# Mutations at the interface of an antibody Fv with a Suppressor of forked domain-containing protein

The target was a Suppressor of forked domain-containing protein from Rhabditida, and the sequence studied may represent a single domain of it.

Target sequence: MAGSSILTPERRIELNPFDIDAWNLILRESQARPIDQARNFYEKLVTQFPNAGRYWKAYIEHELRGKNFENVENVG

Starting antibody Fv: VH: EVQLLESGGGVVQPGGSLRLSCAASGFTFSNFSMNWVRQAPGRGLEWVSAITALLGTTYYADSVKGRFTISRDNSKNTLYLQMNSLRAEDTAVYYCAKLVLKLQRNLGDEYFDYWGQGTLVTVSS VL: DIVMTQSPLSLPVTPGEPASISCRSSQSLLLDEDLSILDWYLQKPGQSPQLLIYLASYRASGVPDRFSGSGSGTDFTLKISRVEAEDVGVYYCMQSYQYPLTFGQGTRLEIK

Computed backbone of the complex, before any changes:
Amino acid sequence: MAGSSILTPERRIELNPFDIDAWNLILRESQARPIDQARNFYEKLVTQFPNAGRYWKAYIEHELRGKNFENVENVG
Amino acid sequence: EVQLLESGGGVVQPGGSLRLSCAASGFTFSNFSMNWVRQAPGRGLEWVSAITALLGTTYYADSVKGRFTISRDNSKNTLYLQMNSLRAEDTAVYYCAKLVLKLQRNLGDEYFDYWGQGTLVTVSS
Amino acid sequence: DIVMTQSPLSLPVTPGEPASISCRSSQSLLLDEDLSILDWYLQKPGQSPQLLIYLASYRASGVPDRFSGSGSGTDFTLKISRVEAEDVGVYYCMQSYQYPLTFGQGTRLEIK
Repeated sequence: MAGSSILTPERRIELNPFDIDAWNLILRESQARPIDQARNFYEKLVTQFPNAGRYWKAYIEHELRGKNFENVENVG
Repeated sequence: EVQLLESGGGVVQPGGSLRLSCAASGFTFSNFSMNWVRQAPGRGLEWVSAITALLGTTYYADSVKGRFTISRDNSKNTLYLQMNSLRAEDTAVYYCAKLVLKLQRNLGDEYFDYWGQGTLVTVSS
Repeated sequence: DIVMTQSPLSLPVTPGEPASISCRSSQSLLLDEDLSILDWYLQKPGQSPQLLIYLASYRASGVPDRFSGSGSGTDFTLKISRVEAEDVGVYYCMQSYQYPLTFGQGTRLEIK
């Protein structure tokens, strides 16, 4: 789709909240960031797709990684 | 009742700085991309800047890029515009706006825009 | 940047007569071969702008049915079937297809 190749994934979602491919592109990018920088995205993702277990799983696992990082910092 | 209330306008010298604020109430602020739109006296509307709801991505009109910084604080329901290196051509009423942001096909979903009353910025020597 | 060009820029109209305002974009605003991401605003004297038409042809809530939008892709038209005194103001088209968002120059509608 020529129009979608010009638009950023985020703009695609603003224009069509059910553009799953755009959500998945952003999800992949968000997983490389600390949870405190990704949490807002995850909340919107699961609000848009509340029945998508894989999105809830991705969110929960990222929160757990964040808590493990916090525990390591406290040992210091 | 939805309200957008701009503040921080005033008179400033060229090269000066101002920080605009927009206090939002009556809607879930964090769900919406927010915009600044300005209107020079007797002139048309000019979109200035936006910050997205999803990722916090910022966008600027070429005329302000590098001089203005948009930001938001979702915990305070507040949108900001930091304006530096101000020029005479920046003189305008600045509106805080929630523009038509959400697109749902075939829903007939009423997508209200919300605009503040505007705050006047005058850049004059 | 997508340039939005309106015509006419000044539109004196006799009350009760129709009015038509044209807006052209420098590139297509068509999403998915279906919807054009173009909005029309009215700014009445002394007021903030208000949305009239979204997605080229859908009237916003509370907008009288004498206002209609048409067009697709790059060429758009706002029509007022019978102009009333309360319709005085400046009309803008705006694209929200992509950032930066851009307005047309505005069309000032006045009663002659």

The site comprised the helical residues Glu10, Arg11, Ile13, Glu14, Leu15, Trp23, Ile26, Asn40, Phe41 and Lys44, together with loop residues Ile6 to Thr8 and Asn16 to Asp19. Antibody residues are marked VH or VL and numbered sequentially along each chain; residues without a chain label belong to the target. All structures and changes in binding were computational predictions, and none was checked by experiment. Each variant was made from the running best, initially the starting design, and compared with it.

## CDR-L3 beside target Arg11 and Glu14

The first variant carried VL p.Leu101Phe, at a CDR-L3 position where leucine had no consistent contact with the target. The mutation was predicted to be advantageous, and the variant became the running best. The new ring lay against Arg11, although the backbone hydrogen bonds from VH Ala53 and VH Leu54 to Asn40 disappeared. The larger, flat side chain probably reached a surface of the arginine that leucine could not.

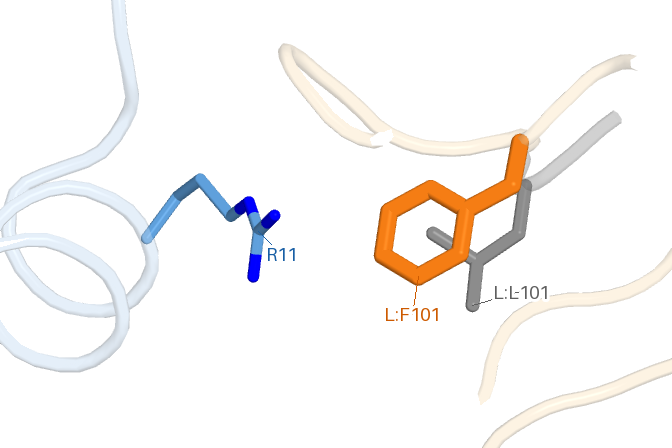
VL p.Leu101Phe beside target Arg11, with the old side chain in gray, the new one in orange and the target in blue. Only one of the repeated predictions is pictured each time, with dashes for its possible hydrogen bonds; only those that persist from model to model count as bonds in the text.

VL p.Tyr99Arg replaced a tyrosine that rested against Arg11 and Glu14 and hydrogen-bonded to the latter. The variant ranked about level with the running best and was not kept. The arginine formed a salt bridge with Glu14 but also placed a positive charge near Arg11, so the new attraction may have been offset by repulsion and the loss of ring packing.

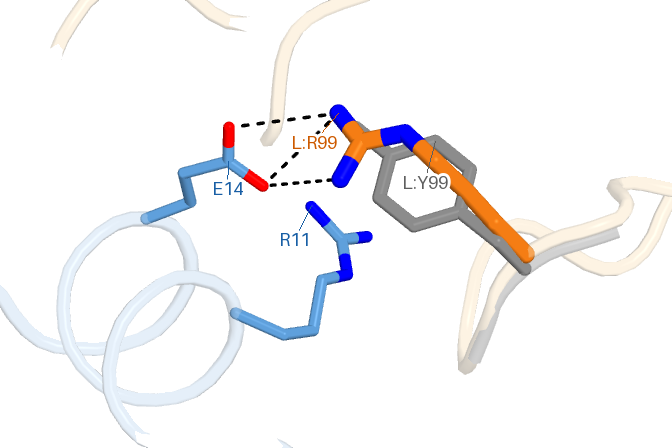
VL p.Tyr99Arg with target Arg11 and Glu14.

## CDR-H2 and CDR-L3 around target Glu10 and Arg11

In CDR-H2, VH p.Leu55Arg altered a leucine that contacted Glu10 and Ile26 and made a backbone hydrogen bond to Glu10. The modelled interaction became weaker, and leucine was retained. Arginine preserved the backbone bond and the Ile26 contact and added a salt bridge with Glu29, but it no longer packed against Glu10 and came close to Arg33. Poorer packing and the neighbouring like charge plausibly outweighed the new ion pair.

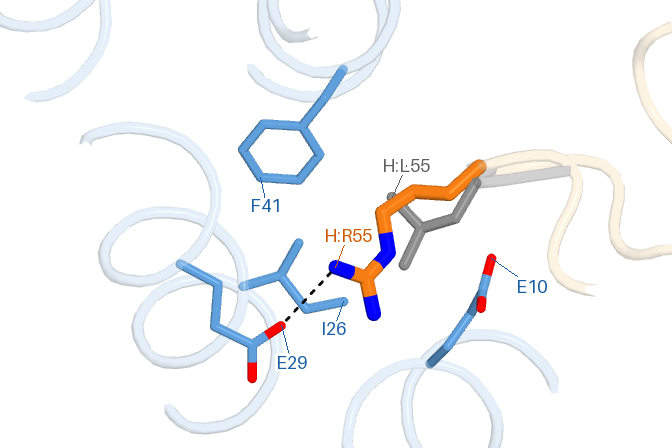
VH p.Leu55Arg among target Glu10, Ile26, Glu29 and Phe41.

The next variant combined VH p.Gly56Glu, at a glycine that only grazed Glu10, with VL p.Tyr99Val, at the tyrosine engaging Arg11 and Glu14. The result was a large predicted loss. VH Glu56 remained marginal to the interface, VL Val99 had no persistent target contact, and the main-chain hydrogen bond between VH Leu103 and Leu15 was lost. Removal of the tyrosine was a likely cause, but replacing a flexible glycine with an acid near Glu10 could also have contributed.

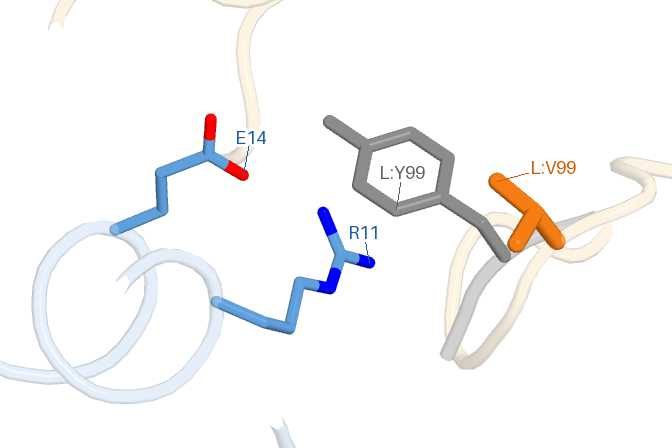
VL p.Tyr99Val with target Arg11 and Glu14.

VH p.Leu54Asp was introduced together with VH p.Tyr59Asn. The leucine sat among Glu10, Ile13, Trp23, Phe41 and Lys44, whereas the tyrosine lay just within reach of Thr8 and Glu10. This variant ranked far lower. It could not be placed reliably on the target, so its contacts were unknown. Burying a carboxylate in a largely hydrophobic pocket would be expected to be costly, although the effects of the two mutations were not separated.

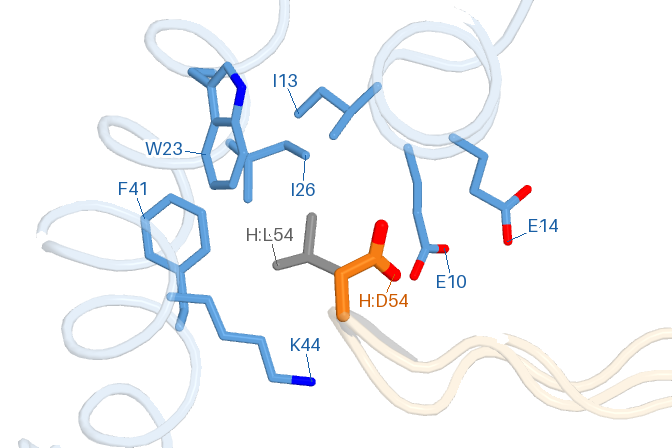
VH p.Leu54Asp, superimposed on the earlier design's pose, with target residues including Ile13, Trp23, Phe41 and Lys44.

Another pair, VH p.Leu55Lys and VL p.Tyr97Val, changed the leucine beside Glu10 and Ile26 and a tyrosine that lay against Leu7 while its backbone bonded to Arg11. Together they were predicted to be severely damaging, and the running best stood. Again no trustworthy arrangement of the complex emerged. A cost from lysine would agree with the earlier arginine result at VH position 55, but loss of the aromatic ring beside Leu7 was also a possible cause.

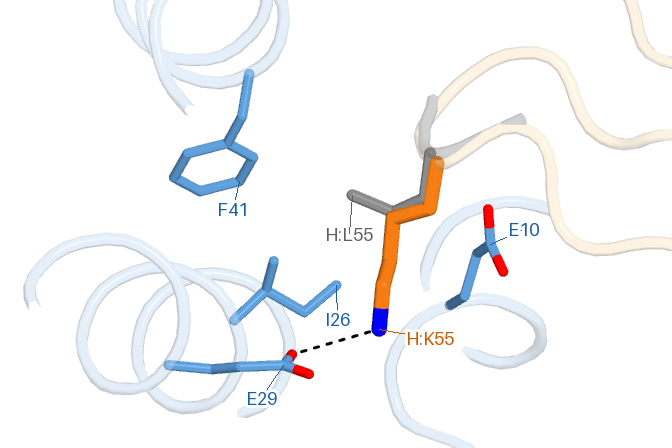
VH p.Leu55Lys with target Glu10, Ile26, Glu29 and Phe41.

## The loops around target Leu15

VH p.Val100Asp, at a CDR-H3 position without a stable target contact, was paired with VL p.Leu31Tyr, at a CDR-L1 leucine touching Leu15. The variant ranked higher, and both mutations passed into the running best. VL Tyr31 spanned Leu7 as well as Leu15, while VH Asp100 still made no lasting contact. Broader coverage of this hydrophobic patch was the most visible explanation, though an indirect contribution from the aspartate could not be excluded.

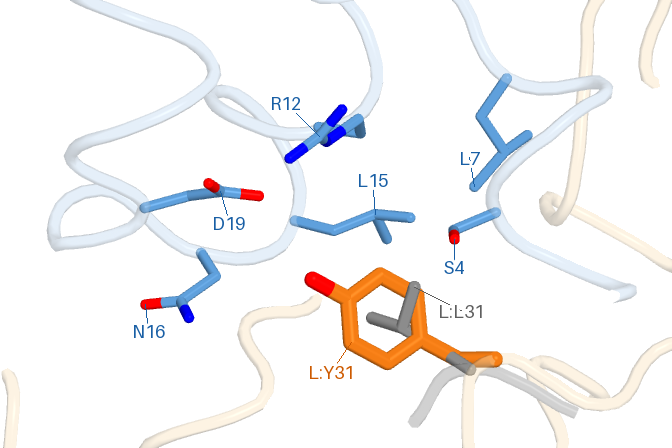
VL p.Leu31Tyr with target Ser4, Leu7, Arg12, Leu15, Asn16 and Asp19.

VH p.Leu101Ser shortened a CDR-H3 residue that made only a glancing contact with Leu15. It was predicted to be tolerated, with no clear gain, and was not adopted. Serine brushed Leu15 just as lightly, which suggested that this side chain contributed little to the interface.

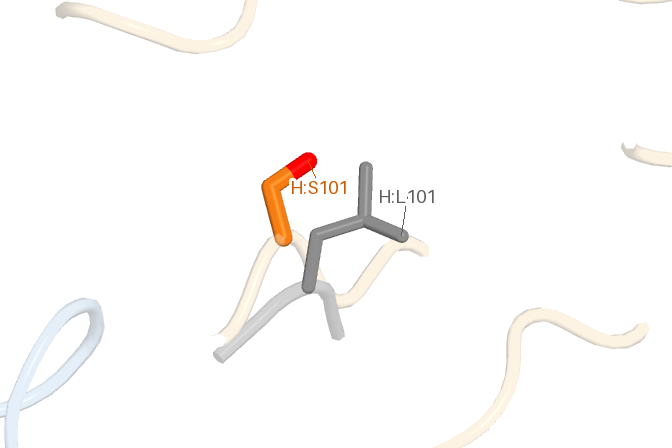
VH p.Leu101Ser, with no target residue near enough to be drawn.

Two aromatic positions were then changed at once: VL p.Tyr31Gln, at the ring covering Leu7 and Leu15, and VL p.Phe101Trp, at the ring against Arg11. A predicted loss followed, and neither was kept. Tryptophan maintained the Arg11 contact, but glutamine scarcely reached either leucine. Packing was also lost between VH Leu103 and Leu15 and between VL Tyr99 and Glu14. Uncovering the leucine patch may have been responsible, or the bulkier tryptophan may have disturbed its neighbours.

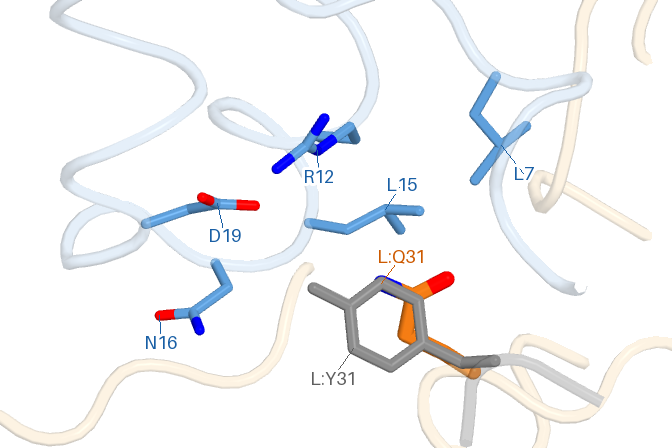
VL p.Tyr31Gln with target Leu7, Arg12, Leu15, Asn16 and Asp19.

VH p.Leu103Gly was combined with VL p.Ser96Val. The leucine met Leu15 through both its side chain and a main-chain hydrogen bond, and the serine bonded to Arg11 through its backbone. The modelled interaction was essentially unchanged, as was the running best. Both hydrogen bonds survived, although glycine gave up the packing against Leu15. These positions therefore appeared to act mainly through their backbones.

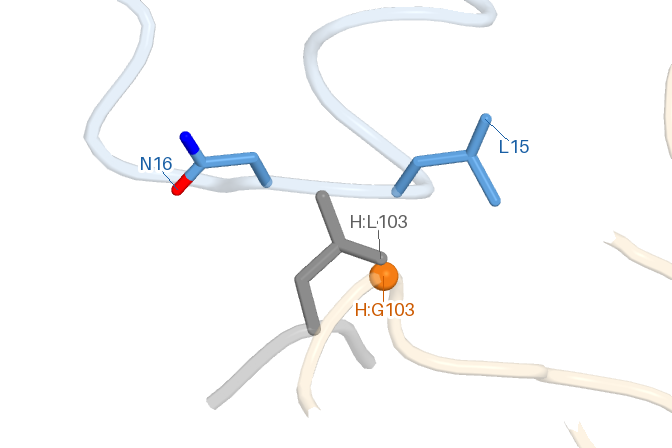
VH p.Leu103Gly beside target Leu15 and Asn16.

## The CDR-H2 pocket and the CDR3 contacts

VH p.Leu54Gln, made alone, placed a neutral polar side chain where leucine contacted Glu10, Ile13, Trp23, Phe41 and Lys44. The variant ranked lower and was set aside. Glutamine stayed against Glu10 and Ile13 but lost its packing with Trp23, Phe41 and Lys44. The aromatic part of the pocket seemed to suit a hydrocarbon better than an amide, which needs hydrogen-bond partners when buried.

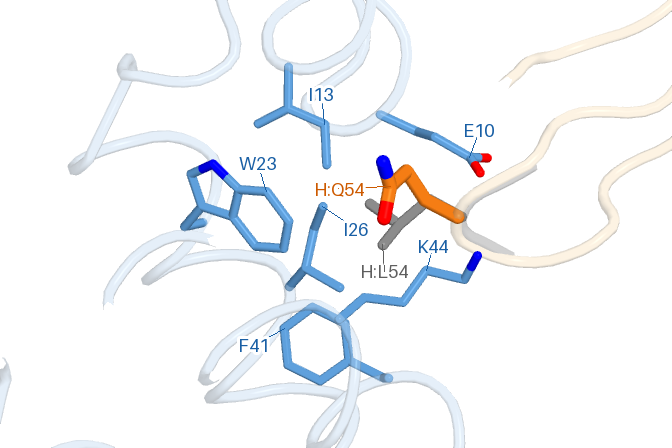
VH p.Leu54Gln among target Glu10, Ile13, Trp23, Ile26, Phe41 and Lys44.

At the adjacent position, VH p.Ala53Tyr enlarged an alanine whose contact in the running best was a backbone hydrogen bond to Lys44. The modelled interaction grew stronger, making this variant the running best. Tyrosine packed against Lys44, and the backbones of VH Tyr53 and VH Leu54 hydrogen-bonded to Asn40, as these positions had in the starting design. The ring probably offered a surface for the long aliphatic stem of the lysine and may have helped to seat the loop.

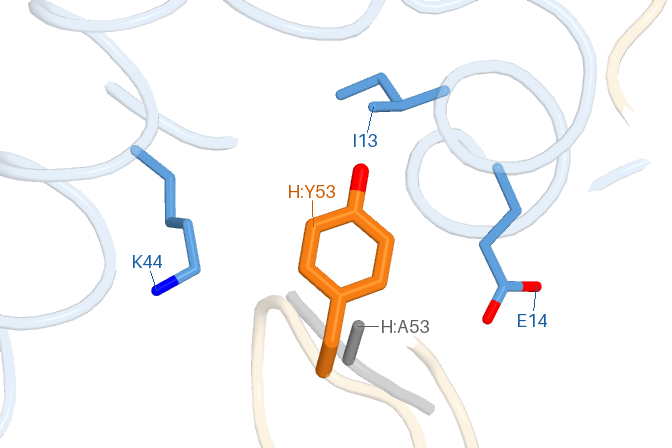
VH p.Ala53Tyr with target Ile13, Glu14 and Lys44.

VL p.Ser96Val was next examined by itself, at the serine whose backbone bonded to Arg11. It was predicted to be tolerated but offered no advantage, so serine stayed. Valine kept the backbone bond; elsewhere, VL Tyr97 gained a hydrogen bond to Ser4 and VH Lys102 ceased to pack against Pro17. The result again fitted a contact that depended little on the side chain.

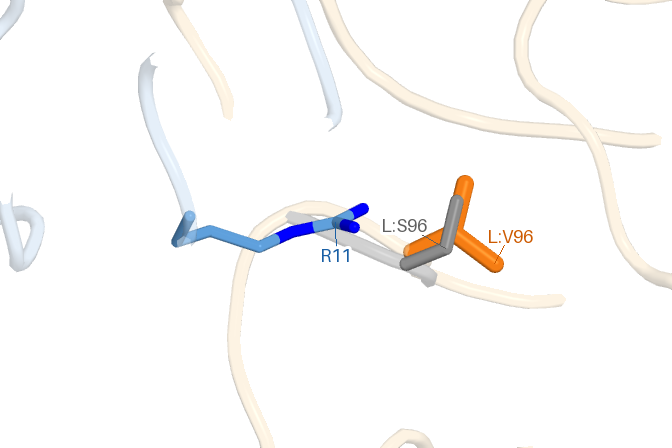
VL p.Ser96Val beside target Arg11.

VH p.Tyr53Lys and VH p.Leu101Ser together replaced the tyrosine engaging Asn40 and Lys44 and a leucine at the fringe of Glu14 and Leu15. The combination was predicted to be damaging. VH Lys53 made a backbone bond to Lys44 without packing against it, and VH Ser101 remained peripheral. VH Leu54 lost its bond to Asn40, and VH Lys102 lost its contacts with the Glu14 backbone and Pro17. Because the serine mutation had earlier been neutral, the lysine was the likelier cause.

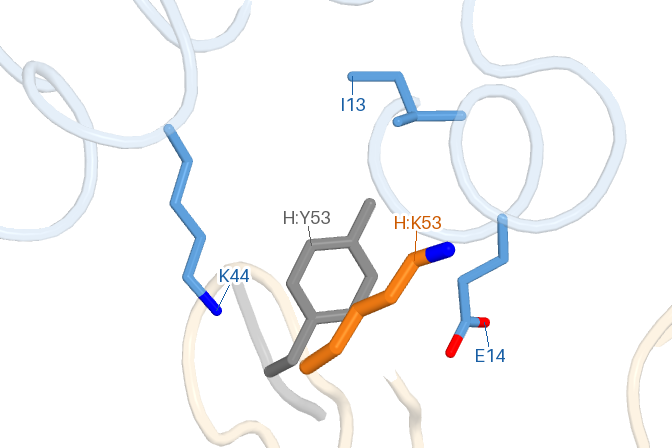
VH p.Tyr53Lys in the paired variant, with target Ile13, Glu14 and Lys44.

The single mutation VH p.Tyr53Lys removed the same ring from Lys44 while leaving VH Leu101 in place. It too ranked lower, showing that this mutation was sufficient for a predicted loss, and tyrosine was retained. The lysine leaned against Glu14 and bonded to Lys44 through its backbone, but the backbone bonds from VH Ser30 to Lys44 and from VH positions 53 and 54 to Asn40 were absent. A flexible cation apparently could not support the loop as the ring had.

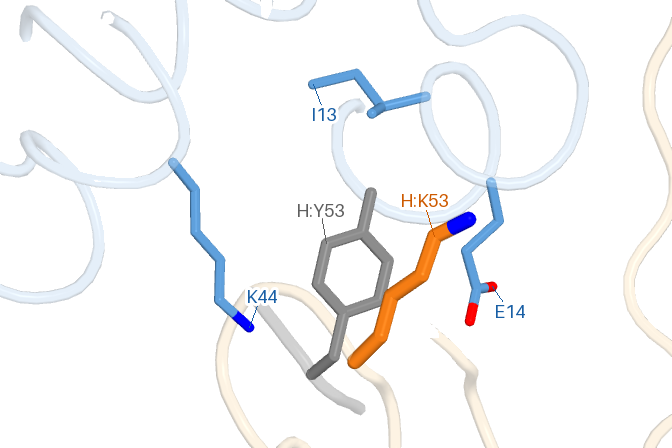
VH p.Tyr53Lys alone, with target Ile13, Glu14 and Lys44.

In CDR-H3, VH p.Gln104Arg exchanged a glutamine that rested on Phe18. Neither a gain nor a loss was predicted, and the mutation was not carried forward. Arginine found no consistent partner on the target, which implied that the Phe18 contact was of little importance.

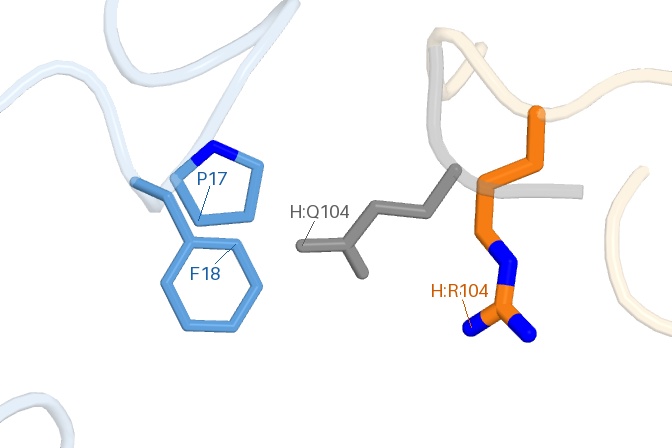
VH p.Gln104Arg near target Pro17 and Phe18.

VH p.Leu54Thr put a shorter, branched residue in place of the leucine, which now contacted Ile13, Trp23, Phe41 and Lys44 and bonded to Asn40 through its backbone. The modelled interaction weakened. Threonine hydrogen-bonded to Glu10, and VH Gln104 gained a bond to Asn16, but of the leucine's packing partners only Trp23 remained. As with glutamine, incomplete hydrophobic filling of the pocket was the probable cause, and the added polar contacts did not appear to compensate.

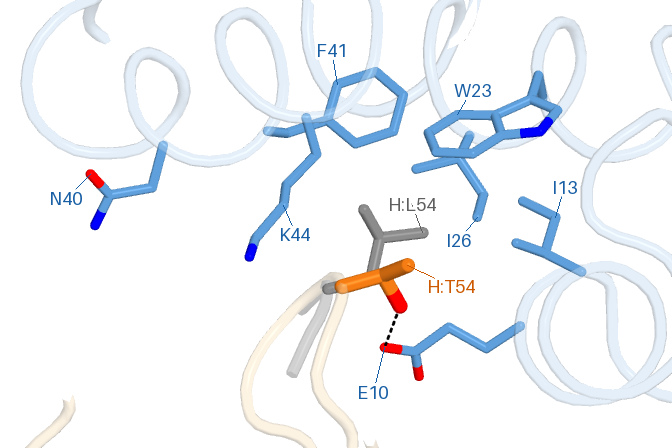
VH p.Leu54Thr with target residues including Glu10, Ile13, Trp23, Asn40 and Phe41.

## The interface as a whole

The best design overall was the variant that introduced VH p.Ala53Tyr, which also carried VH p.Val100Asp, VL p.Leu31Tyr and VL p.Leu101Phe. It ranked far higher than the starting design, and its interface was predicted with confidence.

Final design: VH: EVQLLESGGGVVQPGGSLRLSCAASGFTFSNFSMNWVRQAPGRGLEWVSAITYLLGTTYYADSVKGRFTISRDNSKNTLYLQMNSLRAEDTAVYYCAKLDLKLQRNLGDEYFDYWGQGTLVTVSS VL: DIVMTQSPLSLPVTPGEPASISCRSSQSLLYDEDLSILDWYLQKPGQSPQLLIYLASYRASGVPDRFSGSGSGTDFTLKISRVEAEDVGVYYCMQSYQYPFTFGQGTRLEIK

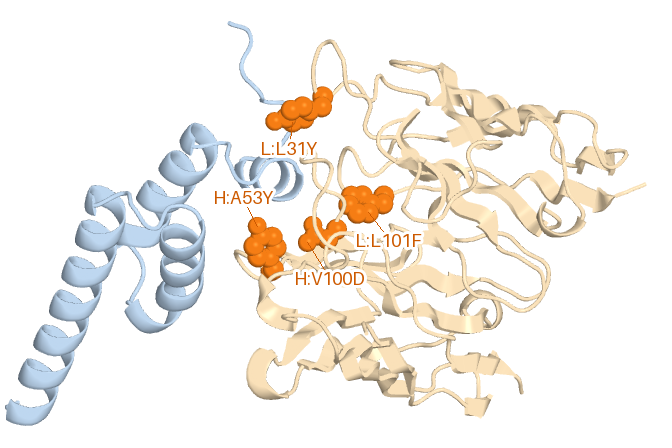
The final complex, with the target in pale blue, the antibody in pale orange and side chains that differ from the start as orange spheres.

The predictions favoured a binder with a hydrophobic CDR-H2: tyrosine at VH 53 against Lys44, leucine at VH 54 in the pocket of Ile13, Trp23 and Phe41, and leucine at VH 55 against Glu10 and Ile26. Hydrogen bonds from VH Thr52 and VH Thr57 to Glu10, and from VH Ser33 to Glu14, accompanied this core, but those residues were never varied. On the light chain, the predictions favoured phenylalanine at VL 101 against Arg11. Paired mutations gave less direct support for tyrosines at VL 31 and VL 97 over the patch of Leu7 and Leu15, and for a residue at VL 99 able to reach Glu14, as both tyrosine and arginine did.

VL 96 and VH 101, 103 and 104, whose contacts were mainly through the backbone or at the periphery, accepted the replacements tried. The predictions argued against polar or shorter residues at VH 54, positive charges at VH 53 and VH 55, and giving up hydrophobic packing in this loop for an extra hydrogen bond or salt bridge.